# Mutating a nanobody against a Bifidobacterium endonuclease

The target is an endonuclease from Bifidobacterium, or possibly one domain of it. The site combines a helix bearing both hydrophobic side chains and arginines with neighbouring loops and strands.

Target sequence: MLDRNWRSRYGELDVVALSPERTVLFVEVKTRRGIRYGVPQEAVTARKQANLRRAGVQWLLAAEHRLSHNGIRFDVISIVVPAGGKPVVRHIREAF

Starting nanobody (VHH): EVQLVESGGGLVQAGGSLRLSCVASGITDSEGARAWYRQPPGNERDWVATIRDKKRKAADSVKGRFTVSRDNAKNTLYLQMNSLEPEDTATYYCWDYLKLIWGQGTLVTVSS

Computed backbone of the complex, before any changes:
């Protein structure tokens, strides 16, 4: 993991990581509580997607982030914590 | 339809210069960021340079030799490559951070 909760003027990057393939991953983590199984979690809005892409670029341009990489990707980790049940985690690669 | 089209590649002697262009079409908003990546023969793609507005950054391996720039009126991204070395031989790709799309690439071959 390269960074977490990194703030920019466009919003916060929840997780920044480097994959084994040297792709920089910007991961949005969404947690919903009290939701029954089968209820869909809301998608990241188009406006939020655009702002997260802008925040990702700001992260890459920051002088302190000196790394070689082969590209970037935006993922979502969805965590649903049902009432009275175990958390369900999904990792949605290339989500936006 | 959004497309990025690179041009300007070719064969050049070590120590020489080239200027690559990447024209974007189907993009009405050019406020985002763009980048150059390169893929040497038989190797992984690697980041070269990024520009957004007035801020630009280049990989350490090309810093001082390559300059990324853009002309928003022409919706065109440039890479000025000076003091070329054989290790710079690669297919150069244009990337748009907002649309998350690649161009087709343009080949640069630097001979010793």
């Amino acid at each position: 993991m390269l960074d977490r909760n990194w703030r920019s003027r466009y919003g916060e990057l929840d997780v920044v990581a480097l994959s084994p393939e040297r792709t920089v991953l910007f991961v949005e983590v969404k947690t919903r509580r009290g939701i029954r199984y089968g209820v869909p979690q809301e998608a990241v809005t188009a406006r939020k997607q655009a702002n997260l892409r802008r925040a990702g670029v700001q992260w890459l341009l920051a002088a302190e982030h000196r790394l070689s990489h082969n590209g970037i990707r935006f993922d979502v980790i969805s965590i649903v914590v049902p009432a009275g049940g175990k958390p369900v985690v999904r990792h949605i690669r290339e989500a936006f | 339809e959004v497309q990025l089209v690179e041009s300007g590649g070719g064969l050049v002697q070590a120590g020489g210069s080239l200027r690559l262009s990447c024209v974007a079409s189907g993009i009405t908003d050019s406020e985002g960021a763009r980048a150059w990546y390169r893929q040497p023969p038989g190797n992984e793609r690697d980041w070269v340079a990024t520009i957004r507005d007035k801020k630009r950054k280049a990989a350490d391996s090309v810093k001082g030799r390559f300059t990324v720039s853009r002309d928003n009126a022409k919706n065109t991204l440039y890479l000025q490559m000076n003091s070329l070395e054989p290790e710079d031989t690669a297919t150069y790709y244009c990337w748009d951070y907002l649309k998350l799309i690649w161009g087709q690439g343009t080949l640069v071959t630097v001979s010793s």

Residues are numbered sequentially along each chain, not by an antibody scheme. Every structure here, and every gain, loss or tie, is a computational estimate rather than a measurement.

At the start, the binder's CDR2 and CDR3 lie against the target helix around V57, while its framework meets the target loop around H69. Each round mutates the best design so far.

## Round 1: Y97V

What happens when valine replaces this CDR3 tyrosine? Predicted affinity decreases sharply. Y97 rests against target V57, L60 and I72, and the variant cannot be placed reliably. Valine is probably too short to cover that hydrophobic patch, and the tyrosine stays.

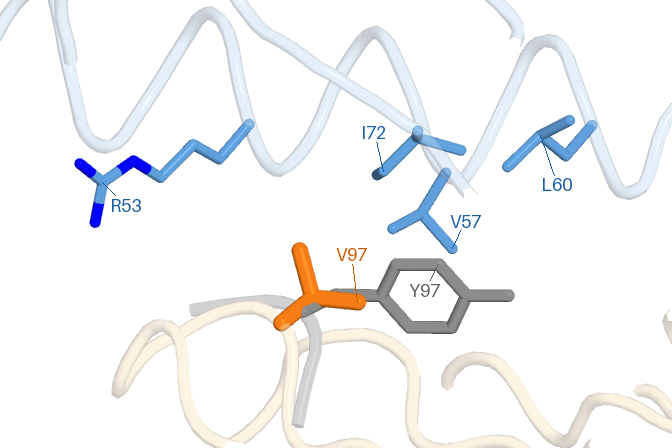
Y97V overlaid on the earlier pose near target V57, L60 and I72, with the old side chain gray, the new one orange and target residues blue. Throughout, dashed lines are the polar contacts of just the one model drawn; the description keeps to bonds found in a majority of the models.

## Round 2: E31Y+L98K

How do a tyrosine in CDR1 and a lysine in CDR3 fare? The pair scores far below the start and is dropped. E31 has no stable target contact, whereas L98 touches target A50 and hydrogen-bonds through its backbone to target R53. No dependable pose emerges. Lysine might be repelled by that arginine, but neither mutation is tested alone.

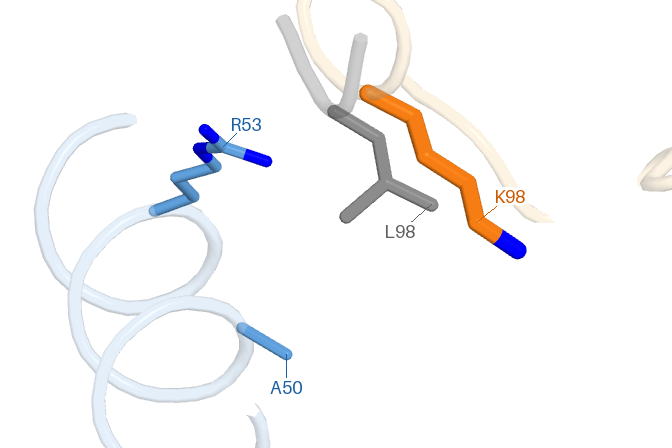
L98K beside target A50 and R53.

## Round 3: Y97H+L100I

What about histidine and isoleucine in CDR3? Together they are predicted to be strongly deleterious, so the start stands. L100 lies against target R53 and F74, and the variant's placement is uncertain. The smaller, more polar histidine may suit Y97's hydrophobic patch poorly, though isoleucine's branching could also matter.

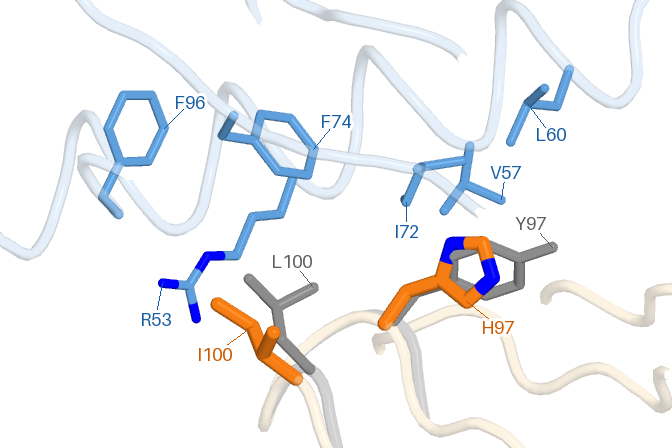
Y97H+L100I overlaid on the earlier pose, with target R53, V57, L60, I72 and F74.

## Round 4: A33D+R56F

Does aspartate in CDR1 work with phenylalanine in CDR2? The combination is expected to hurt badly and is discarded. A33 sits against target V57, while R56 only grazes target L61. There is no trustworthy pose, but burying a charge against valine is a plausible cost.

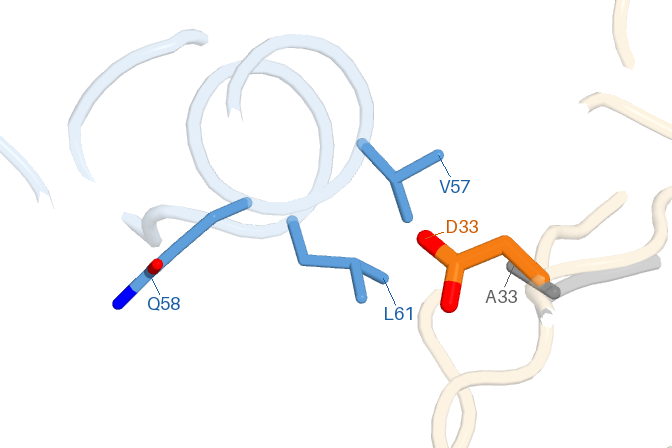
A33D overlaid on the earlier pose near target V57, Q58 and L61.

## Round 5: L98M

What does exchanging this CDR3 leucine for methionine do? It is predicted to improve binding. M98 keeps the contact with target A50 and the backbone hydrogen bond to target R53, and now also lies along the target's R53 and R54. Its flexible, unbranched chain probably fits the arginines' hydrocarbon stems. L98M is carried forward.

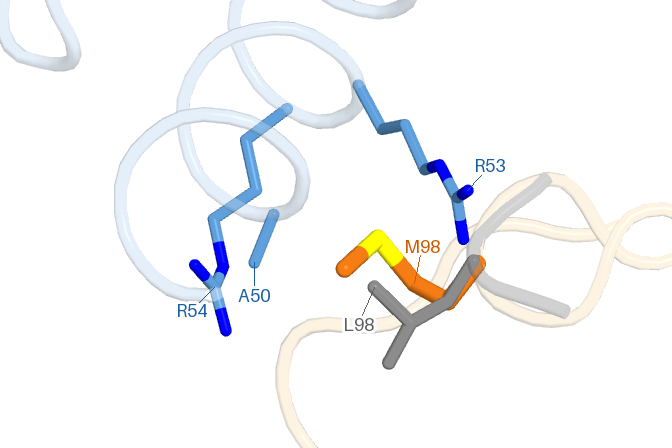
L98M with target A50, R53 and R54.

## Round 6: A33Y+Y97F

Suppose CDR1 gains a tyrosine while the one in CDR3 loses its hydroxyl? The variant scores far below the best design so far and is set aside. F97 retains target V57, L60 and I72. Y33 keeps target V57, adds R54 and hydrogen-bonds to Y10.

However, binder R52 loses its hydrogen bond to the target backbone and approaches the like-charged target R9, while binder K55 leaves target L61. The bulkier Y33 may be displacing CDR2, although the missing hydroxyl cannot be excluded as a cause.

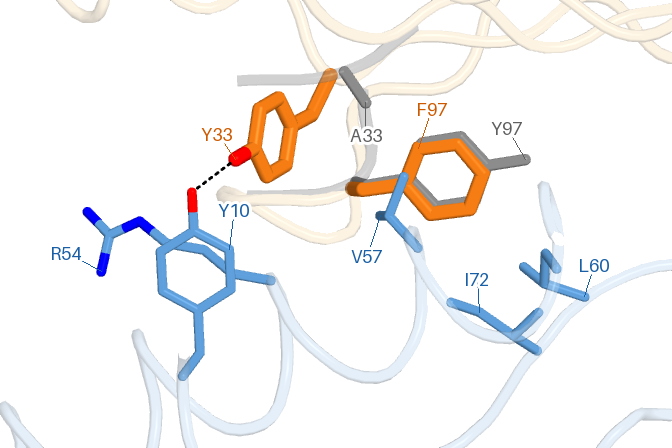
A33Y+Y97F with target Y10, R54, V57, L60 and I72.

## Round 7: K55S

How much does shortening this CDR2 lysine to serine matter? Predicted affinity decreases steeply, so lysine stays. K55 leans on target L61, and the variant finds no convincing pose. Losing that contact may contribute in this design, but hardly explains so large an effect.

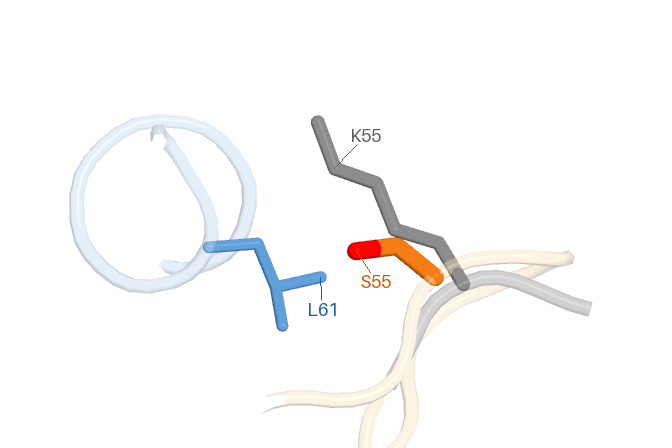
K55S overlaid on the earlier pose beside target L61.

## Round 8: K57Y+Y97R

What if CDR2 takes a tyrosine and CDR3 an arginine? This is predicted to impair binding severely, and neither is kept. Binder K57 touches target L61 and hydrogen-bonds to the backbone of target L60, A62 and H65. The variant's pose is unresolved. Tyrosine presumably cannot reproduce those bonds, and arginine would bring charge to Y97's hydrophobic patch.

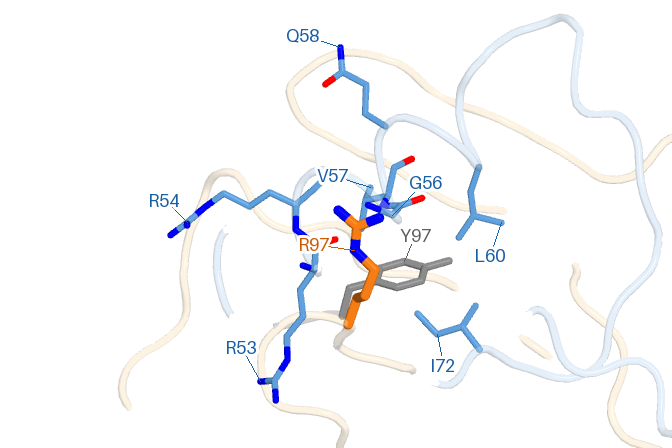
Y97R overlaid on the earlier pose near target R53, V57, L60 and I72.

## Round 9: R52F

Can phenylalanine stand in for this CDR2 arginine? The mutation is predicted to be beneficial. R52 touches target V57 and Q58 and hydrogen-bonds to the backbone of target R54. F52 gives up that bond but spreads across the target's Y10, R54, V57, Q58 and L61.

Broader packing and less positive charge near an arginine-rich surface probably outweigh the losses, which include binder K55's contact with target L61. R52F joins the design.

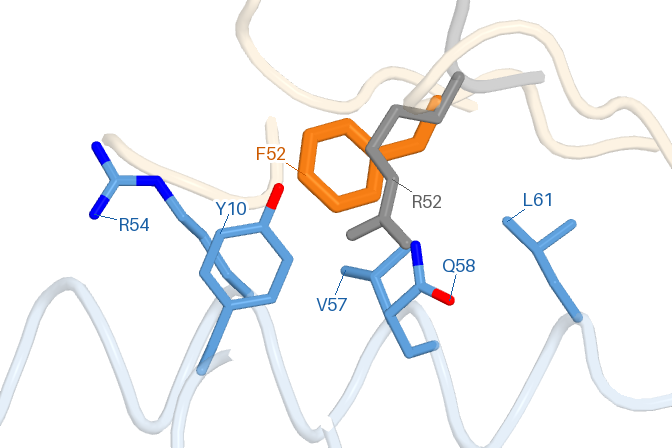
R52F among target Y10, R54, V57, Q58 and L61.

## Round 10: D53E+L100K

What comes of a longer acid in CDR2 and a lysine in CDR3? Predicted affinity increases, and both are carried forward. Where D53 only skims the target, E53 forms a salt bridge with target R9 and both hydrogen-bonds to and rests on target Y10. K100 keeps leucine's contact with target R53, despite their like charges, and adds target F96. This round alone cannot divide the credit.

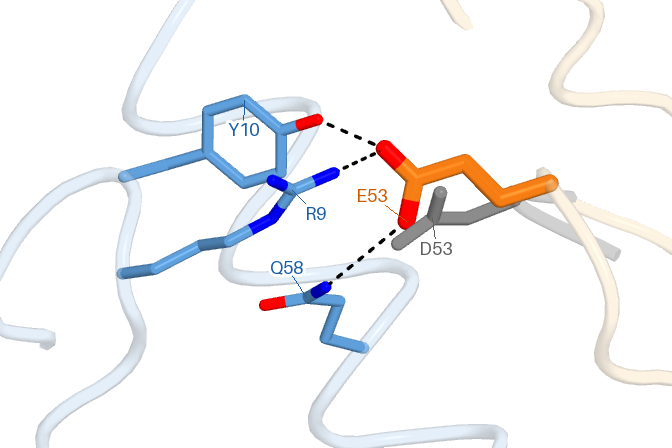
D53E with target R9, Y10 and Q58.

## Round 11: K57W

Would tryptophan suit this CDR2 position? It is expected to hurt. W57 lies against target L61 and R66 but lacks lysine's hydrogen bonds to the backbone of target L60, A62 and H65. Lysine's ammonium group probably suits the exposed carbonyls at the helix end better than a large ring does. K57 remains.

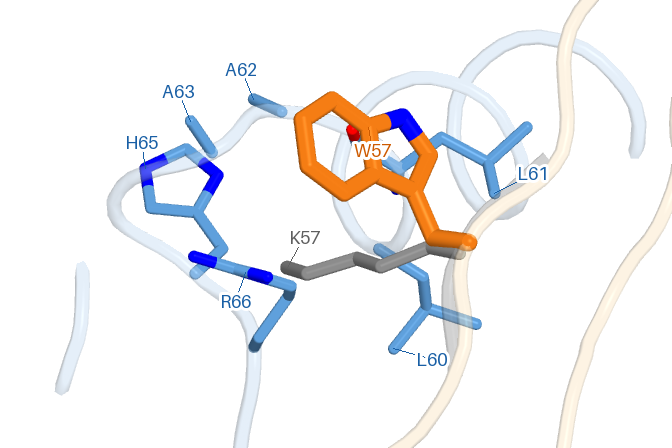
K57W with target L60, L61, A62, H65 and R66.

## Round 12: E53Q+Y97G

How does the design respond to glutamine in CDR2 and glycine in CDR3? It scores below the best design so far, which is retained. Q53 keeps the hydrogen bond to target Y10 but loses the salt bridge to target R9. G97 gives up the contacts with target V57, L60 and I72. Either loss could contribute.

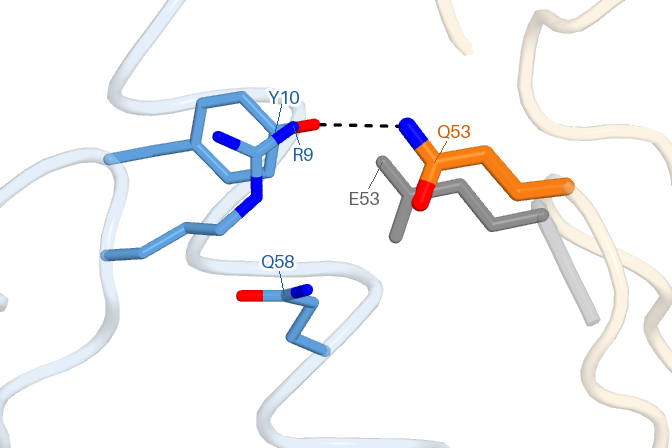
E53Q with target R9, Y10 and Q58.

## Round 13: K57N+Y97L

And asparagine in CDR2 with leucine in CDR3? The pair is predicted to be deleterious and is dropped. N57 still bonds to the backbone of target L60 and A62, but exchanges the bond to H65 for one to R66, and binder D60 loses its salt bridge to that arginine. L97 reaches target R53 and V57 but misses L60 and I72. Each seems only a partial substitute.

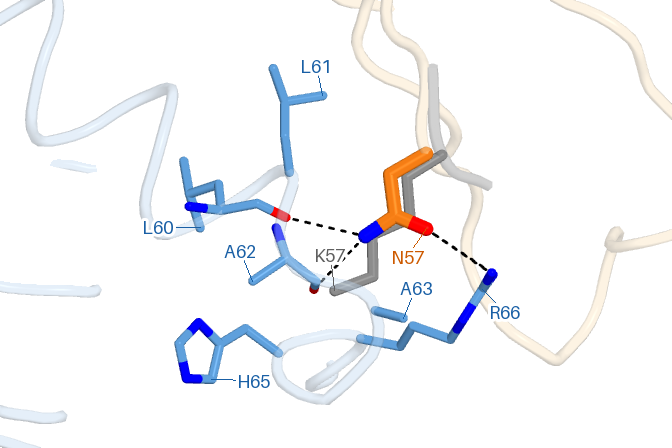
K57N with target L60, L61, A62, H65 and R66.

## Round 14: E53D

What happens when this CDR2 position returns to aspartate? The change is predicted to be neutral, and E53 stays. D53 now makes the salt bridge to target R9 without glutamate's contacts to target Y10, so those appear dispensable. Because this variant differs from the round 9 design only by L100K, the lysine probably supplies most of the gain in round 10.

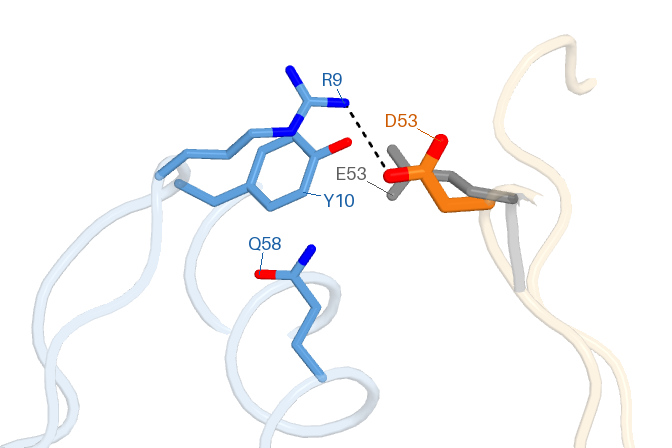
E53D with target R9, Y10 and Q58.

## Round 15: K55E

Does reversing this CDR2 charge make a difference? Predicted affinity is essentially unchanged, and K55 is kept. Both side chains merely brush target L61. The contrast with serine in round 7 may arise because lysine has since lost its close contact, or because glutamate retains more of its length.

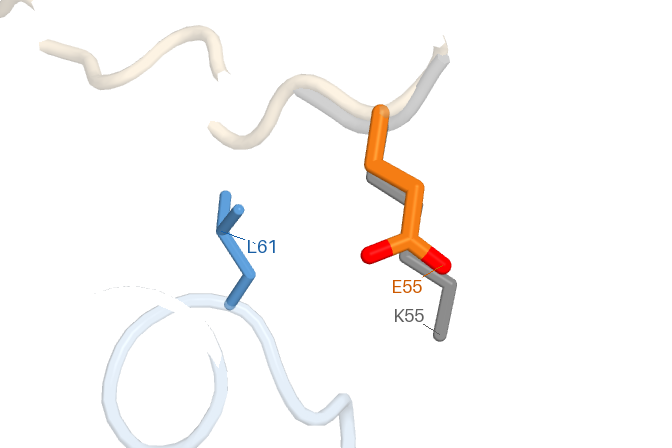
K55E beside target L61.

## Round 16: R56K+Y97S

Where do lysine in CDR2 and serine in CDR3 leave the design? They are predicted to impair binding and are not adopted. Binder position 56 stays at the fringe of target L61, while S97 makes only glancing contact with target R53 and V57. Losing the tyrosine's hydrophobic packing is the likelier cause.

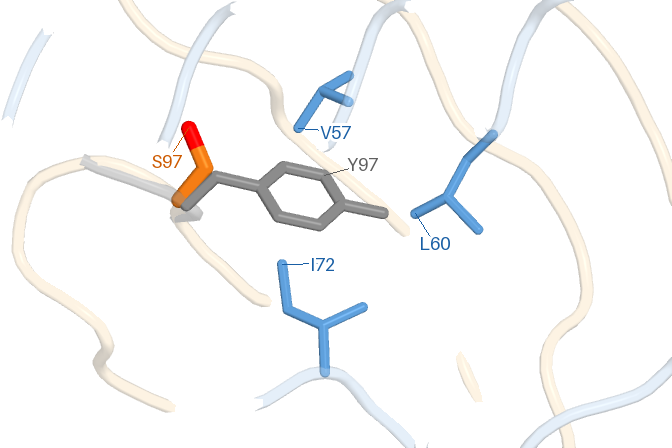
Y97S with target V57, L60 and I72.

## Round 17: Y97I+M98W

What about isoleucine and tryptophan side by side in CDR3? The variant scores far below the best design so far and is discarded. I97 holds target V57 but loses L60 and I72. W98 adds target V57 to methionine's contacts with R53 and R54. Meanwhile, binder F52 and E53 stop packing against target Y10, and binder K100 leaves target F96, suggesting that the redistributed bulk unsettles the wider interface.

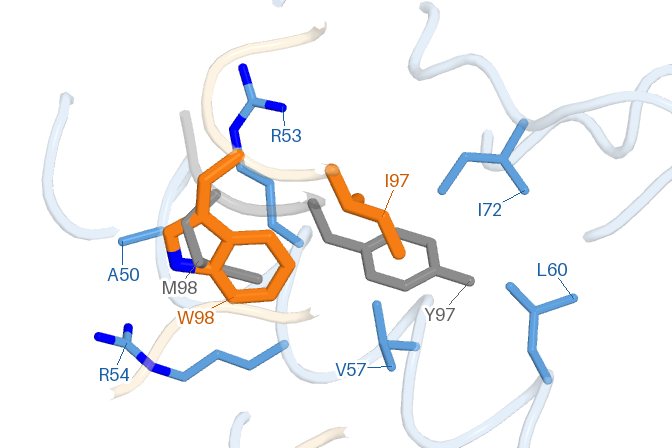
Y97I+M98W with target R53, R54, V57, L60 and I72.

## Round 18: T50Y

How does tyrosine compare with threonine at this CDR2 position? It is expected to hurt, so threonine stays. T50 touches target L61, whereas Y50 reaches target V57 and L60. Binder Y97 loses its own contact with L60, so the two rings may compete for the same surface.

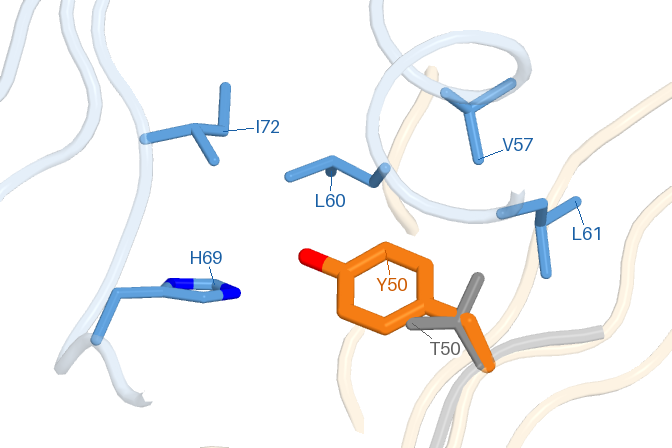
T50Y with target V57, L60 and L61.

## The final design

The best design overall carries R52F+D53E+L98M+L100K, and its predicted affinity is far above that of the start.

Final sequence: EVQLVESGGGLVQAGGSLRLSCVASGITDSEGARAWYRQPPGNERDWVATIFEKKRKAADSVKGRFTVSRDNAKNTLYLQMNSLEPEDTATYYCWDYMKKIWGQGTLVTVSS

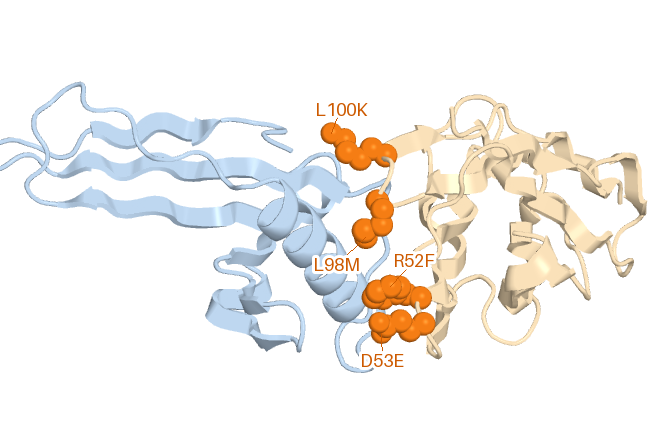
The final complex, with the target pale blue, the binder pale orange and side chains that differ from the start as orange spheres.

## What does this target want from a binder?

The predictions favor covering the target helix with well-fitted hydrophobic side chains. Binder Y97 spans target V57, L60 and I72. Every variant replacing it scores lower, although only valine is tested alone. Phenylalanine at binder position 52 extends the packing to target Y10, and flexible methionine at 98 suits target R53 and R54.

Around this core, the models favor lysine at binder position 57, bonding to the target backbone where the helix ends. Lysine at 100 also appears useful, reaching target F96 despite a nearby positive charge. Either aspartate or glutamate at 53 can pair with target R9. The binder's framework adds Y37 and W47 against target H69, and salt bridges from D46 and D60 to target R22 and R66, though no mutation tests these.

The predictions discourage shrinking binder position 97 or trading K57's hydrogen bonds for bulk. They also favor keeping T50 small and, on the evidence of paired mutations only, keeping A33 small and uncharged. A larger side chain can gain contacts of its own while costing its neighbours theirs, so each mutation has to be judged across the whole interface.